# Nanobody design against a ribbon-helix-helix antitoxin

The target is a ribbon-helix-helix domain antitoxin from an FCB group bacterium.

Target sequence: MNKQMKYLVEGITKDIIAYLMEDNRCDLSTALKEFYNSETFAKLSDESTGLYIESSAYVYEMLKGELKFGEI

Starting nanobody, numbered sequentially along the chain: EVQLQASGGGLVQAGGSLRLSCAASGRTSDLILMAWFRQAPGKEREFVTAIDLDFESTSYTDSVKGRFTISRDNAKNTVYLEMNSLKPEDTAVYYCATFWFFSTEGGLRRNFDIYWGQGTQVTVSS

Predicted starting complex, target first:
Amino acid sequence: MNKQMKYLVEGITKDIIAYLMEDNRCDLSTALKEFYNSETFAKLSDESTGLYIESSAYVYEMLKGELKFGEI
Amino acid sequence: EVQLQASGGGLVQAGGSLRLSCAASGRTSDLILMAWFRQAPGKEREFVTAIDLDFESTSYTDSVKGRFTISRDNAKNTVYLEMNSLKPEDTAVYYCATFWFFSTEGGLRRNFDIYWGQGTQVTVSS
Repeated sequence: MNKQMKYLVEGITKDIIAYLMEDNRCDLSTALKEFYNSETFAKLSDESTGLYIESSAYVYEMLKGELKFGEI
Repeated sequence: EVQLQASGGGLVQAGGSLRLSCAASGRTSDLILMAWFRQAPGKEREFVTAIDLDFESTSYTDSVKGRFTISRDNAKNTVYLEMNSLKPEDTAVYYCATFWFFSTEGGLRRNFDIYWGQGTQVTVSS
């Protein structure tokens, strides 16, 4: 895994954690649990998906769809 | 600027116990939360537990509730993970992480960083 991918994934992760806390009015630990255990994070971390080059907003919409039982 | 040292891993039989430690050093005054994550072979890193460093409120993933306990030694900037009733599916590299919050003009949200420690291997044999 190259450094560029790691930077992109981490940046998106920080944004999504912040979005979750604001939108769900939850604390940091709850947001971490929700995102890091999601299929969306698994795809973001998977080099073959290319998801890490998308915007944080795009990835967050995927996550919201997953949490609403697959709404994309 | 923050260094995390995780230790205490090892090999244990199913049903056994281990205690992991994560010591923070360096610039530790702005840390807001310490967490444990784990990564089993072929799987993505997953959240295990966290403790808020100000209020000591805790969070656990469902699969470890009642078996794992996170605690903190305030004097040493160290958190512990006591793992009881270990199962083969708990086998993983365990990583500690900390979350650093810093103030900027005009906003609190999106002003944190994540620091990862090196992992410590936990192996639970059946």

All structures and outcomes here are computed predictions, judged at the binding interface rather than measured.

## 1. L33A+R110I+F112L

Predicted affinity rises, and this candidate becomes the template. In CDR1, A33 keeps leucine's contact with target L28 but lets go of S29. In CDR3, L112 holds target I17 without reaching K14, and I110 only grazes target A18 and E22, where arginine packed against A18. Binder S59 gains contacts with target S29 and K33. Smaller side chains may let the nanobody seat better, though their contributions cannot be separated.

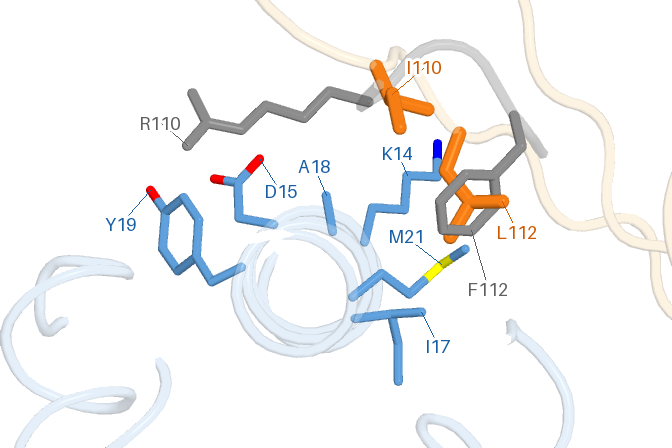
F112L and R110I near target K14, I17, A18 and M21, with old side chains gray, new ones orange and target residues blue. Here and below, any dashes link polar atoms that lie close in one sampled model; the text goes by what most predictions agree on, which may be fewer bonds.

## 2. D52S+F99S

This pair is predicted to be very harmful, and no reliable complex emerges. In the template, D52 of CDR2 only brushes target D27, L28 and S29, while F99 of CDR3 rests against target L28 and L32. Losing that hydrophobic ring is the likelier cause.

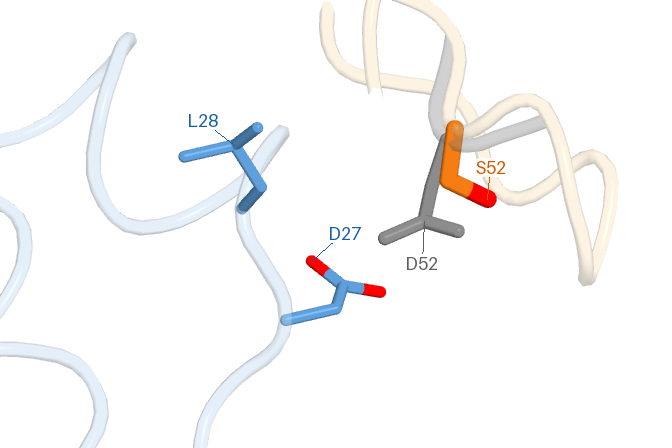
D52S, laid onto the earlier design's pose, beside target D27 and L28.

## 3. F99V+R109P

The candidate is far less likely to bind, by the model, which cannot place it with confidence. Valine is hydrophobic but probably too short to replace F99 against target L28 and L32. Proline also removes the salt bridge from binder R109 to target E22 and its packing on Y19, so either substitution could contribute.

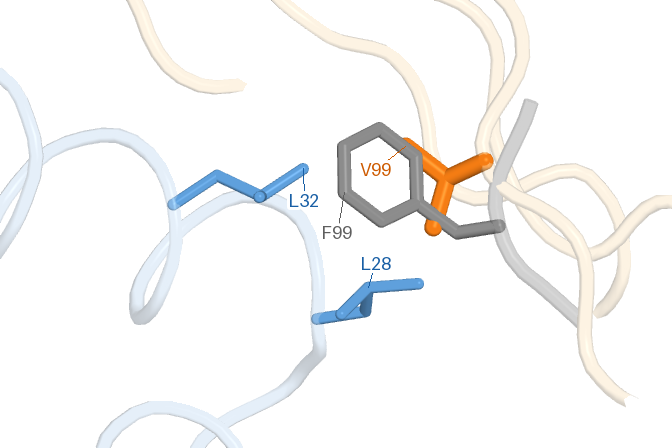
F99V beside target L28 and L32.

## 4. F99Y

Tyrosine is predicted to strengthen binding and joins the template. The ring keeps target L32, trades L28 for I17 and Y36, and hydrogen-bonds to Y36. Binder I32, A50 and D52 also gain packing on target M21, L32 and L28, respectively. The site appears to suit an aromatic ring with a polar tip.

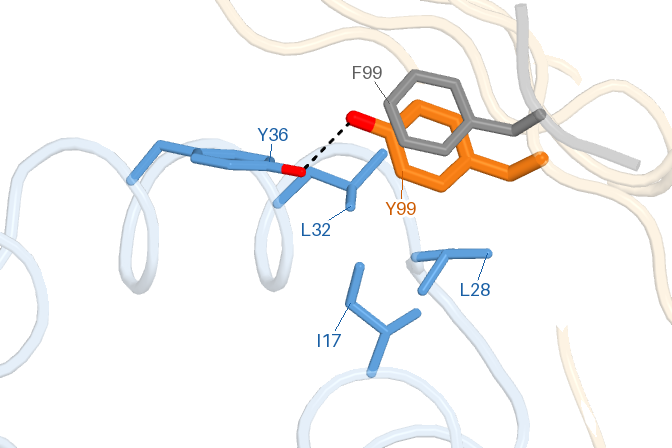
F99Y among target I17, L28, L32 and Y36.

## 5. F102L+R109P

Predicted affinity falls, so the template stands. CDR3 position 102 has no stable target contact with either side chain, and P109 loses arginine's faint touch on target Y19 and E22. The packing just gained by binder I32, A50 and D52 disappears, suggesting an indirect effect through loop shape.

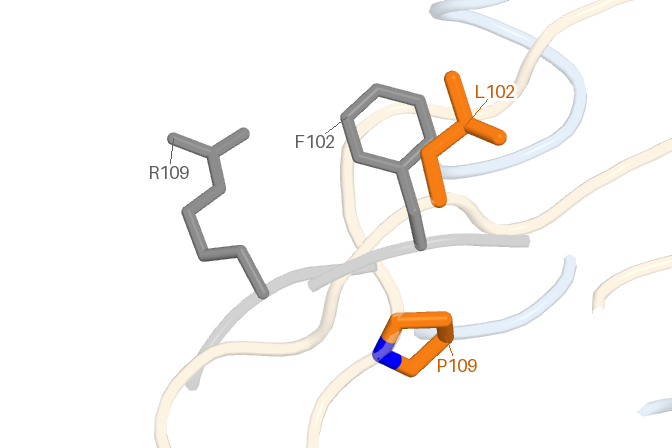
R109P and F102L, with the old binder laid onto the new pose and no target residue close enough to draw.

## 6. I32F+L112Y

These substitutions are predicted to weaken binding severely, leaving no credible pose. Template I32 sits against target M21 and L28, and template L112 against target I17. Larger rings may crowd these hydrophobic contacts, although the starting design did accommodate phenylalanine at 112.

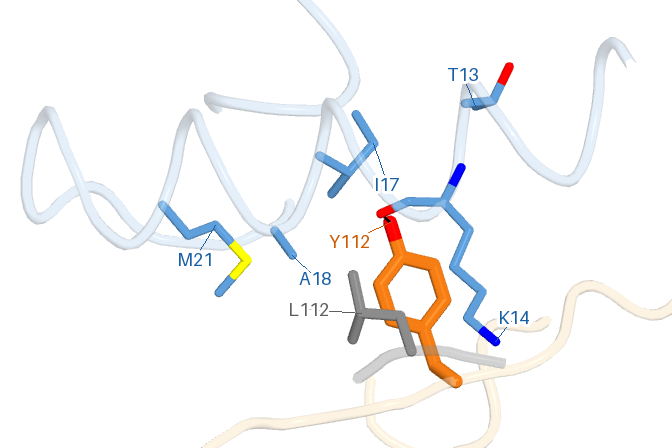
L112Y near target T13, K14, I17, A18 and M21.

## 7. I32Y+S57Y+Y99M

Binding becomes much less likely, by the model, and the pose is unresolved. The candidate again puts a ring at binder position 32, replaces the small CDR2 serine that hydrogen-bonds to target D27 and S29, and removes the tyrosine that bonds to target Y36. Any of these could explain the loss.

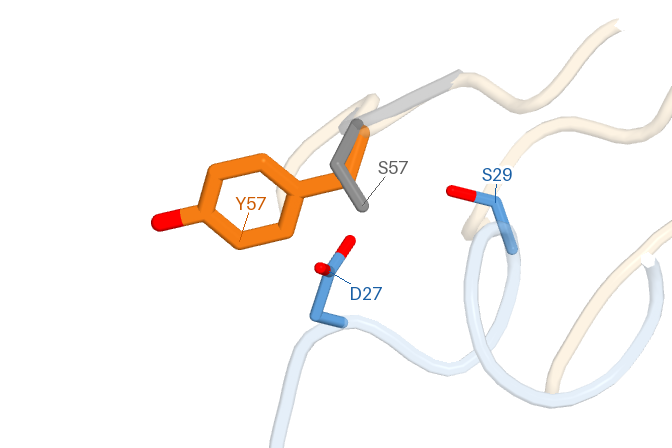
S57Y, laid onto the earlier design's pose, beside target D27 and S29.

## 8. Y99F+R109L

The pair is predicted to be harmful and is dropped. F99 returns to target L28 and L32, giving up I17 and the hydrogen bond to Y36. Binder L109 makes no lasting contact where arginine made only marginal ones. This largely reverses candidate 4 and supports a role for the tyrosine hydroxyl.

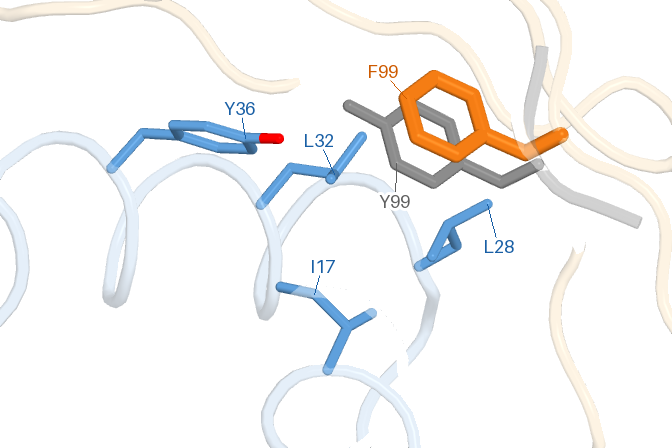
Y99F among target I17, L28, L32 and Y36.

## 9. D30S+F55S

Predicted affinity drops, and neither serine is kept. CDR1 position 30 stays clear of the target, while CDR2 position 55 shifts from grazing target R25 and C26 to grazing D27. Binder D52 moves close to the like-charged target D27, and binder I32 and A50 lose packing. The cost may lie in this rearrangement.

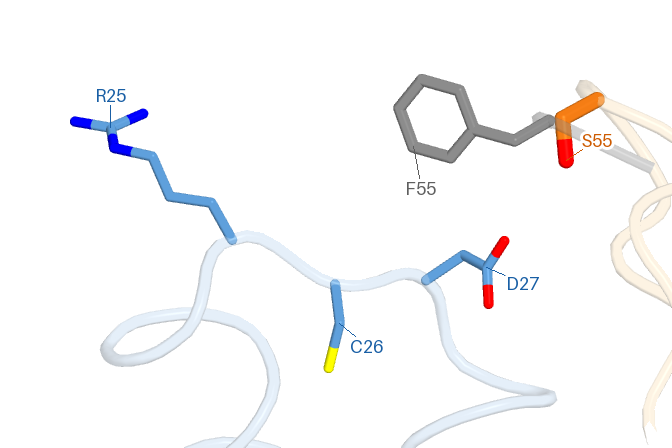
F55S near target R25, C26 and D27.

## 10. I32A+S57N

This candidate is more likely to bind, by the model, and becomes the template. N57 keeps hydrogen bonds to target D27 and S29, the latter through backbone, and adds packing on D27, though serine's other bond to S29 is lost. A32 releases target M21 and barely reaches L28. The amide may fit this polar spot better, or alanine may relieve crowding. The gain comes even though binder D52 approaches target D27 and binder Y99 leaves target I17.

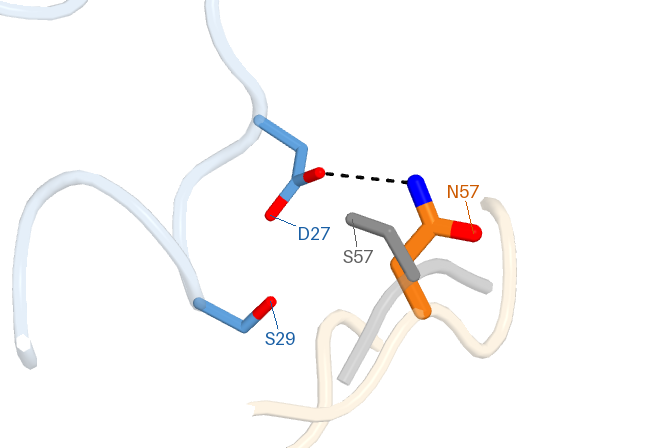
S57N beside target D27 and S29.

## 11. D54S

The substitution is predicted to be harmless but brings no gain, so D54 stays. Neither side chain at this CDR2 position holds a contact with the target, which fits the neutral result.

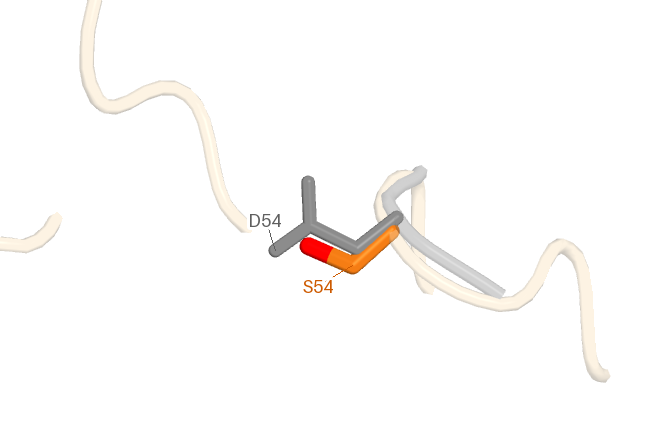
D54S, with no target residue close enough to draw.

## 12. A50G+I114L

Predicted affinity falls sharply, with no dependable pose. Glycine removes the CDR2 methyl group that packs against target S29 and L32. Leucine changes the branching of CDR3 residue I114, which lies against target E10 and K14. Both are modest chemical changes, so a close fit may matter at one site or both.

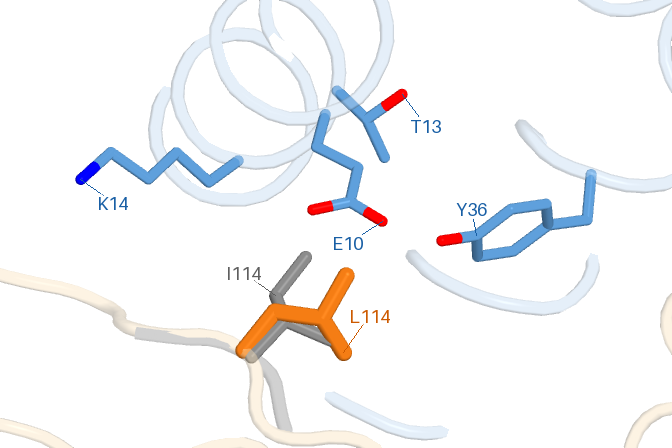
I114L near target E10, T13, K14 and Y36.

## 13. I110L+I114L

The two leucines are predicted to weaken binding greatly. Template I110 by now packs on target A18, M21 and E22, with a backbone hydrogen bond to E22, whereas L110 only skims A18 and E22. L114 retains target E10 and K14, but binder A50 and Y99 lose packing on target L32 and Y36, respectively. I114L is common to this loss and the previous one, making it a suspect, though it is never tested alone.

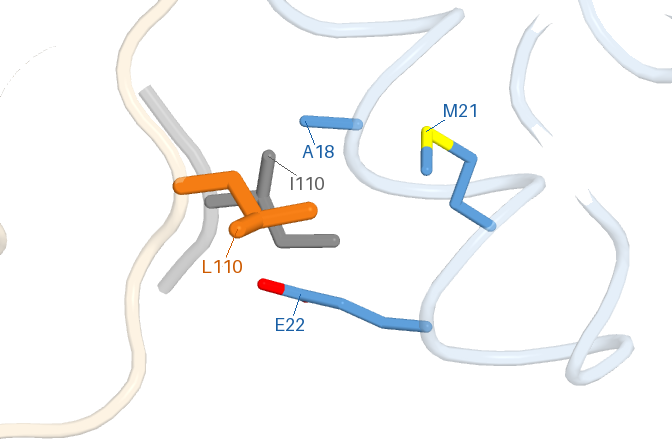
I110L beside target A18, M21 and E22.

## 14. L108V+I110Y

Predicted affinity is essentially unchanged, and the template is retained. CDR3 position 108 remains out of steady contact. Y110 covers target A18, M21 and E22 as isoleucine does, without the backbone hydrogen bond. Covering this helix surface may matter more than the exact side chain.

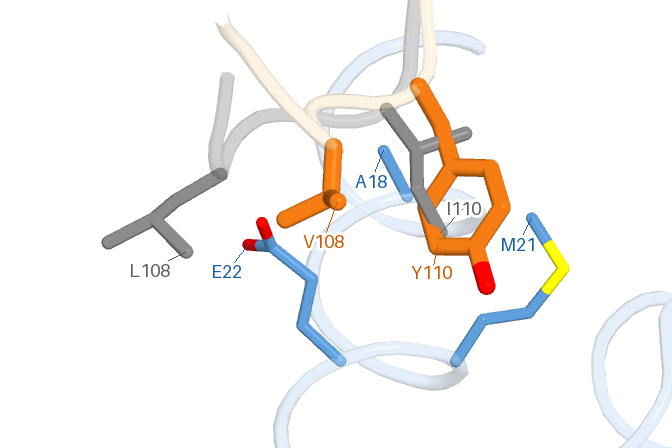
I110Y and L108V, with target A18, M21 and E22.

## 15. T104D

By the model, binding is about as likely as before, and the substitution is not adopted. CDR3 position 104 has no persistent target contact as threonine or aspartate, so the added charge probably has little to act on.

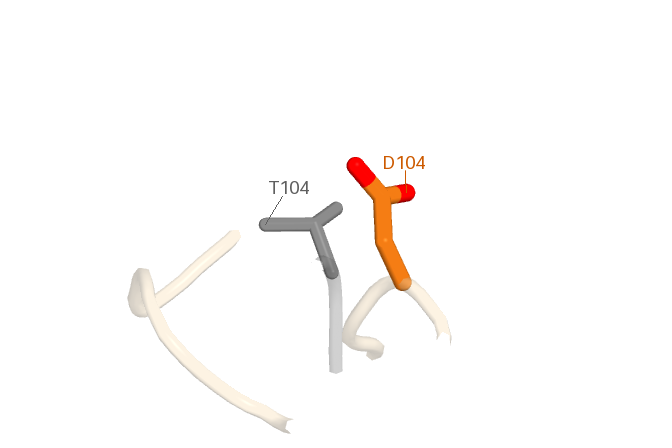
T104D, with no target residue near enough to be shown.

## 16. D52Y+Y99W+I114H

The combination is predicted to be highly harmful, and the complex cannot be modelled with confidence. Tyrosine removes a like-charge pairing with target D27, but also the aspartate that hydrogen-bonds to the backbone of target L28. W99 lacks the hydroxyl suited to target Y36, and H114 puts a polar ring against target E10 and K14. Crowding is plausible, but no single cause is isolated.

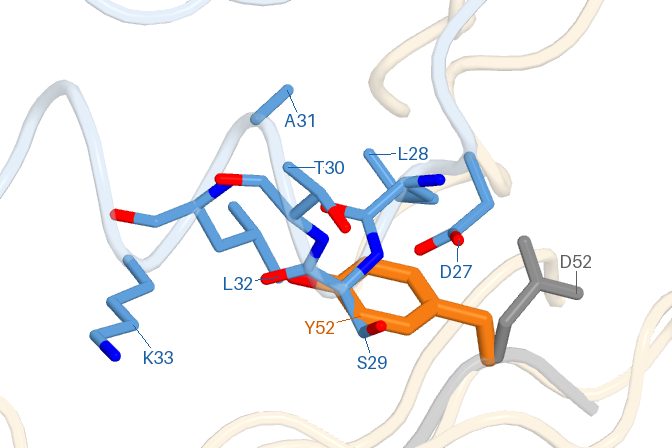
D52Y, laid onto the earlier design's pose, near target D27, L28, S29 and L32.

## 17. F55S+R109P

Predicted binding strengthens, and both substitutions are kept. S55 hydrogen-bonds to target D27, where the template's phenylalanine had no stable contact. P109 only brushes target E22, so little is lost with arginine. Both substitutions appeared earlier in candidates that fared worse, so context seems to matter: with N57 present, CDR2 may hold S55 better placed to reach target D27.

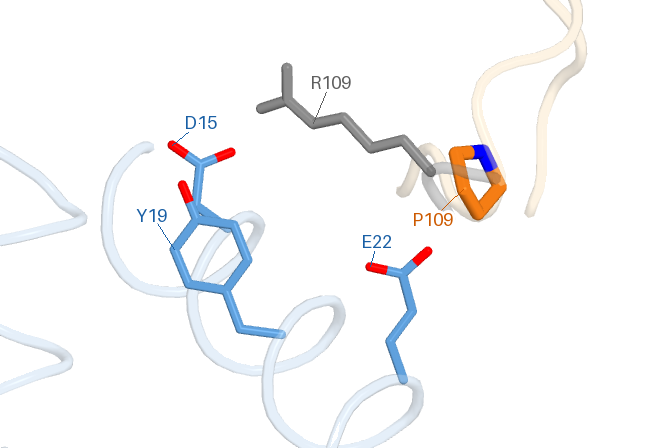
R109P near target D15, Y19 and E22.

## The resulting design

Candidate 17 is the best overall, carrying I32A+L33A+F55S+S57N+F99Y+R109P+R110I+F112L. It is predicted to bind far better than the starting nanobody, with a confidently modelled interface.

Final sequence: EVQLQASGGGLVQAGGSLRLSCAASGRTSDLAAMAWFRQAPGKEREFVTAIDLDSENTSYTDSVKGRFTISRDNAKNTVYLEMNSLKPEDTAVYYCATYWFFSTEGGLPINLDIYWGQGTQVTVSS

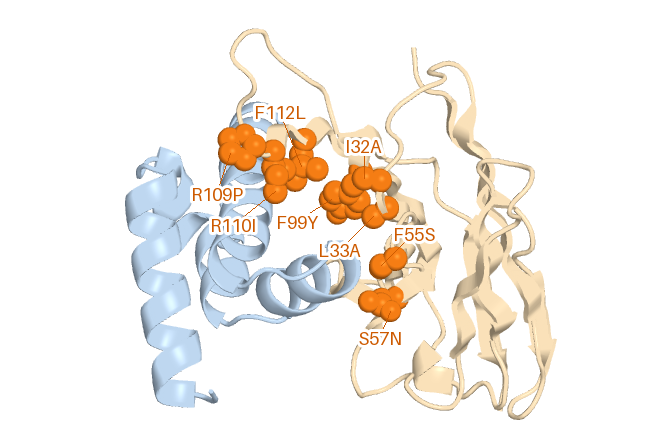
The whole final complex, with the target pale blue, the binder pale orange and side chains that differ from the start as orange spheres.

## What the predictions favor

At the hydrophobic patch of target L28, L32 and Y36, the predictions favor tyrosine at binder 99, the only gain isolated to one substitution. Binder A33 and F101 meet target L28, A50 meets L32, and framework F37 and F47 meet Y36.

Around target D27 and S29, they favor compact hydrogen-bonding side chains in CDR2: S55, N57 and S59. Binder D52 is tolerated near target D27, perhaps because it bonds to the L28 backbone.

Along the target helix from E10 to E22, they favor isoleucine or tyrosine at binder 110, leucine at 112 and isoleucine at 114. Polar anchors complete the interface, although none was varied: binder D113 and D62 form salt bridges with target K14 and K33, while binder T61 and W116 hydrogen-bond to target N37 and E10.

The predictions argue against aromatic rings at binder 32, 52 and 57, tyrosine at 112, glycine at 50, leucine at 110, and replacing Y99 or I114, though each warning rests on combined substitutions. Binder 54, 104 and 108 appear tolerant, but lack of contact does not guarantee a free position, as the candidates that change 30 and 102 suggest.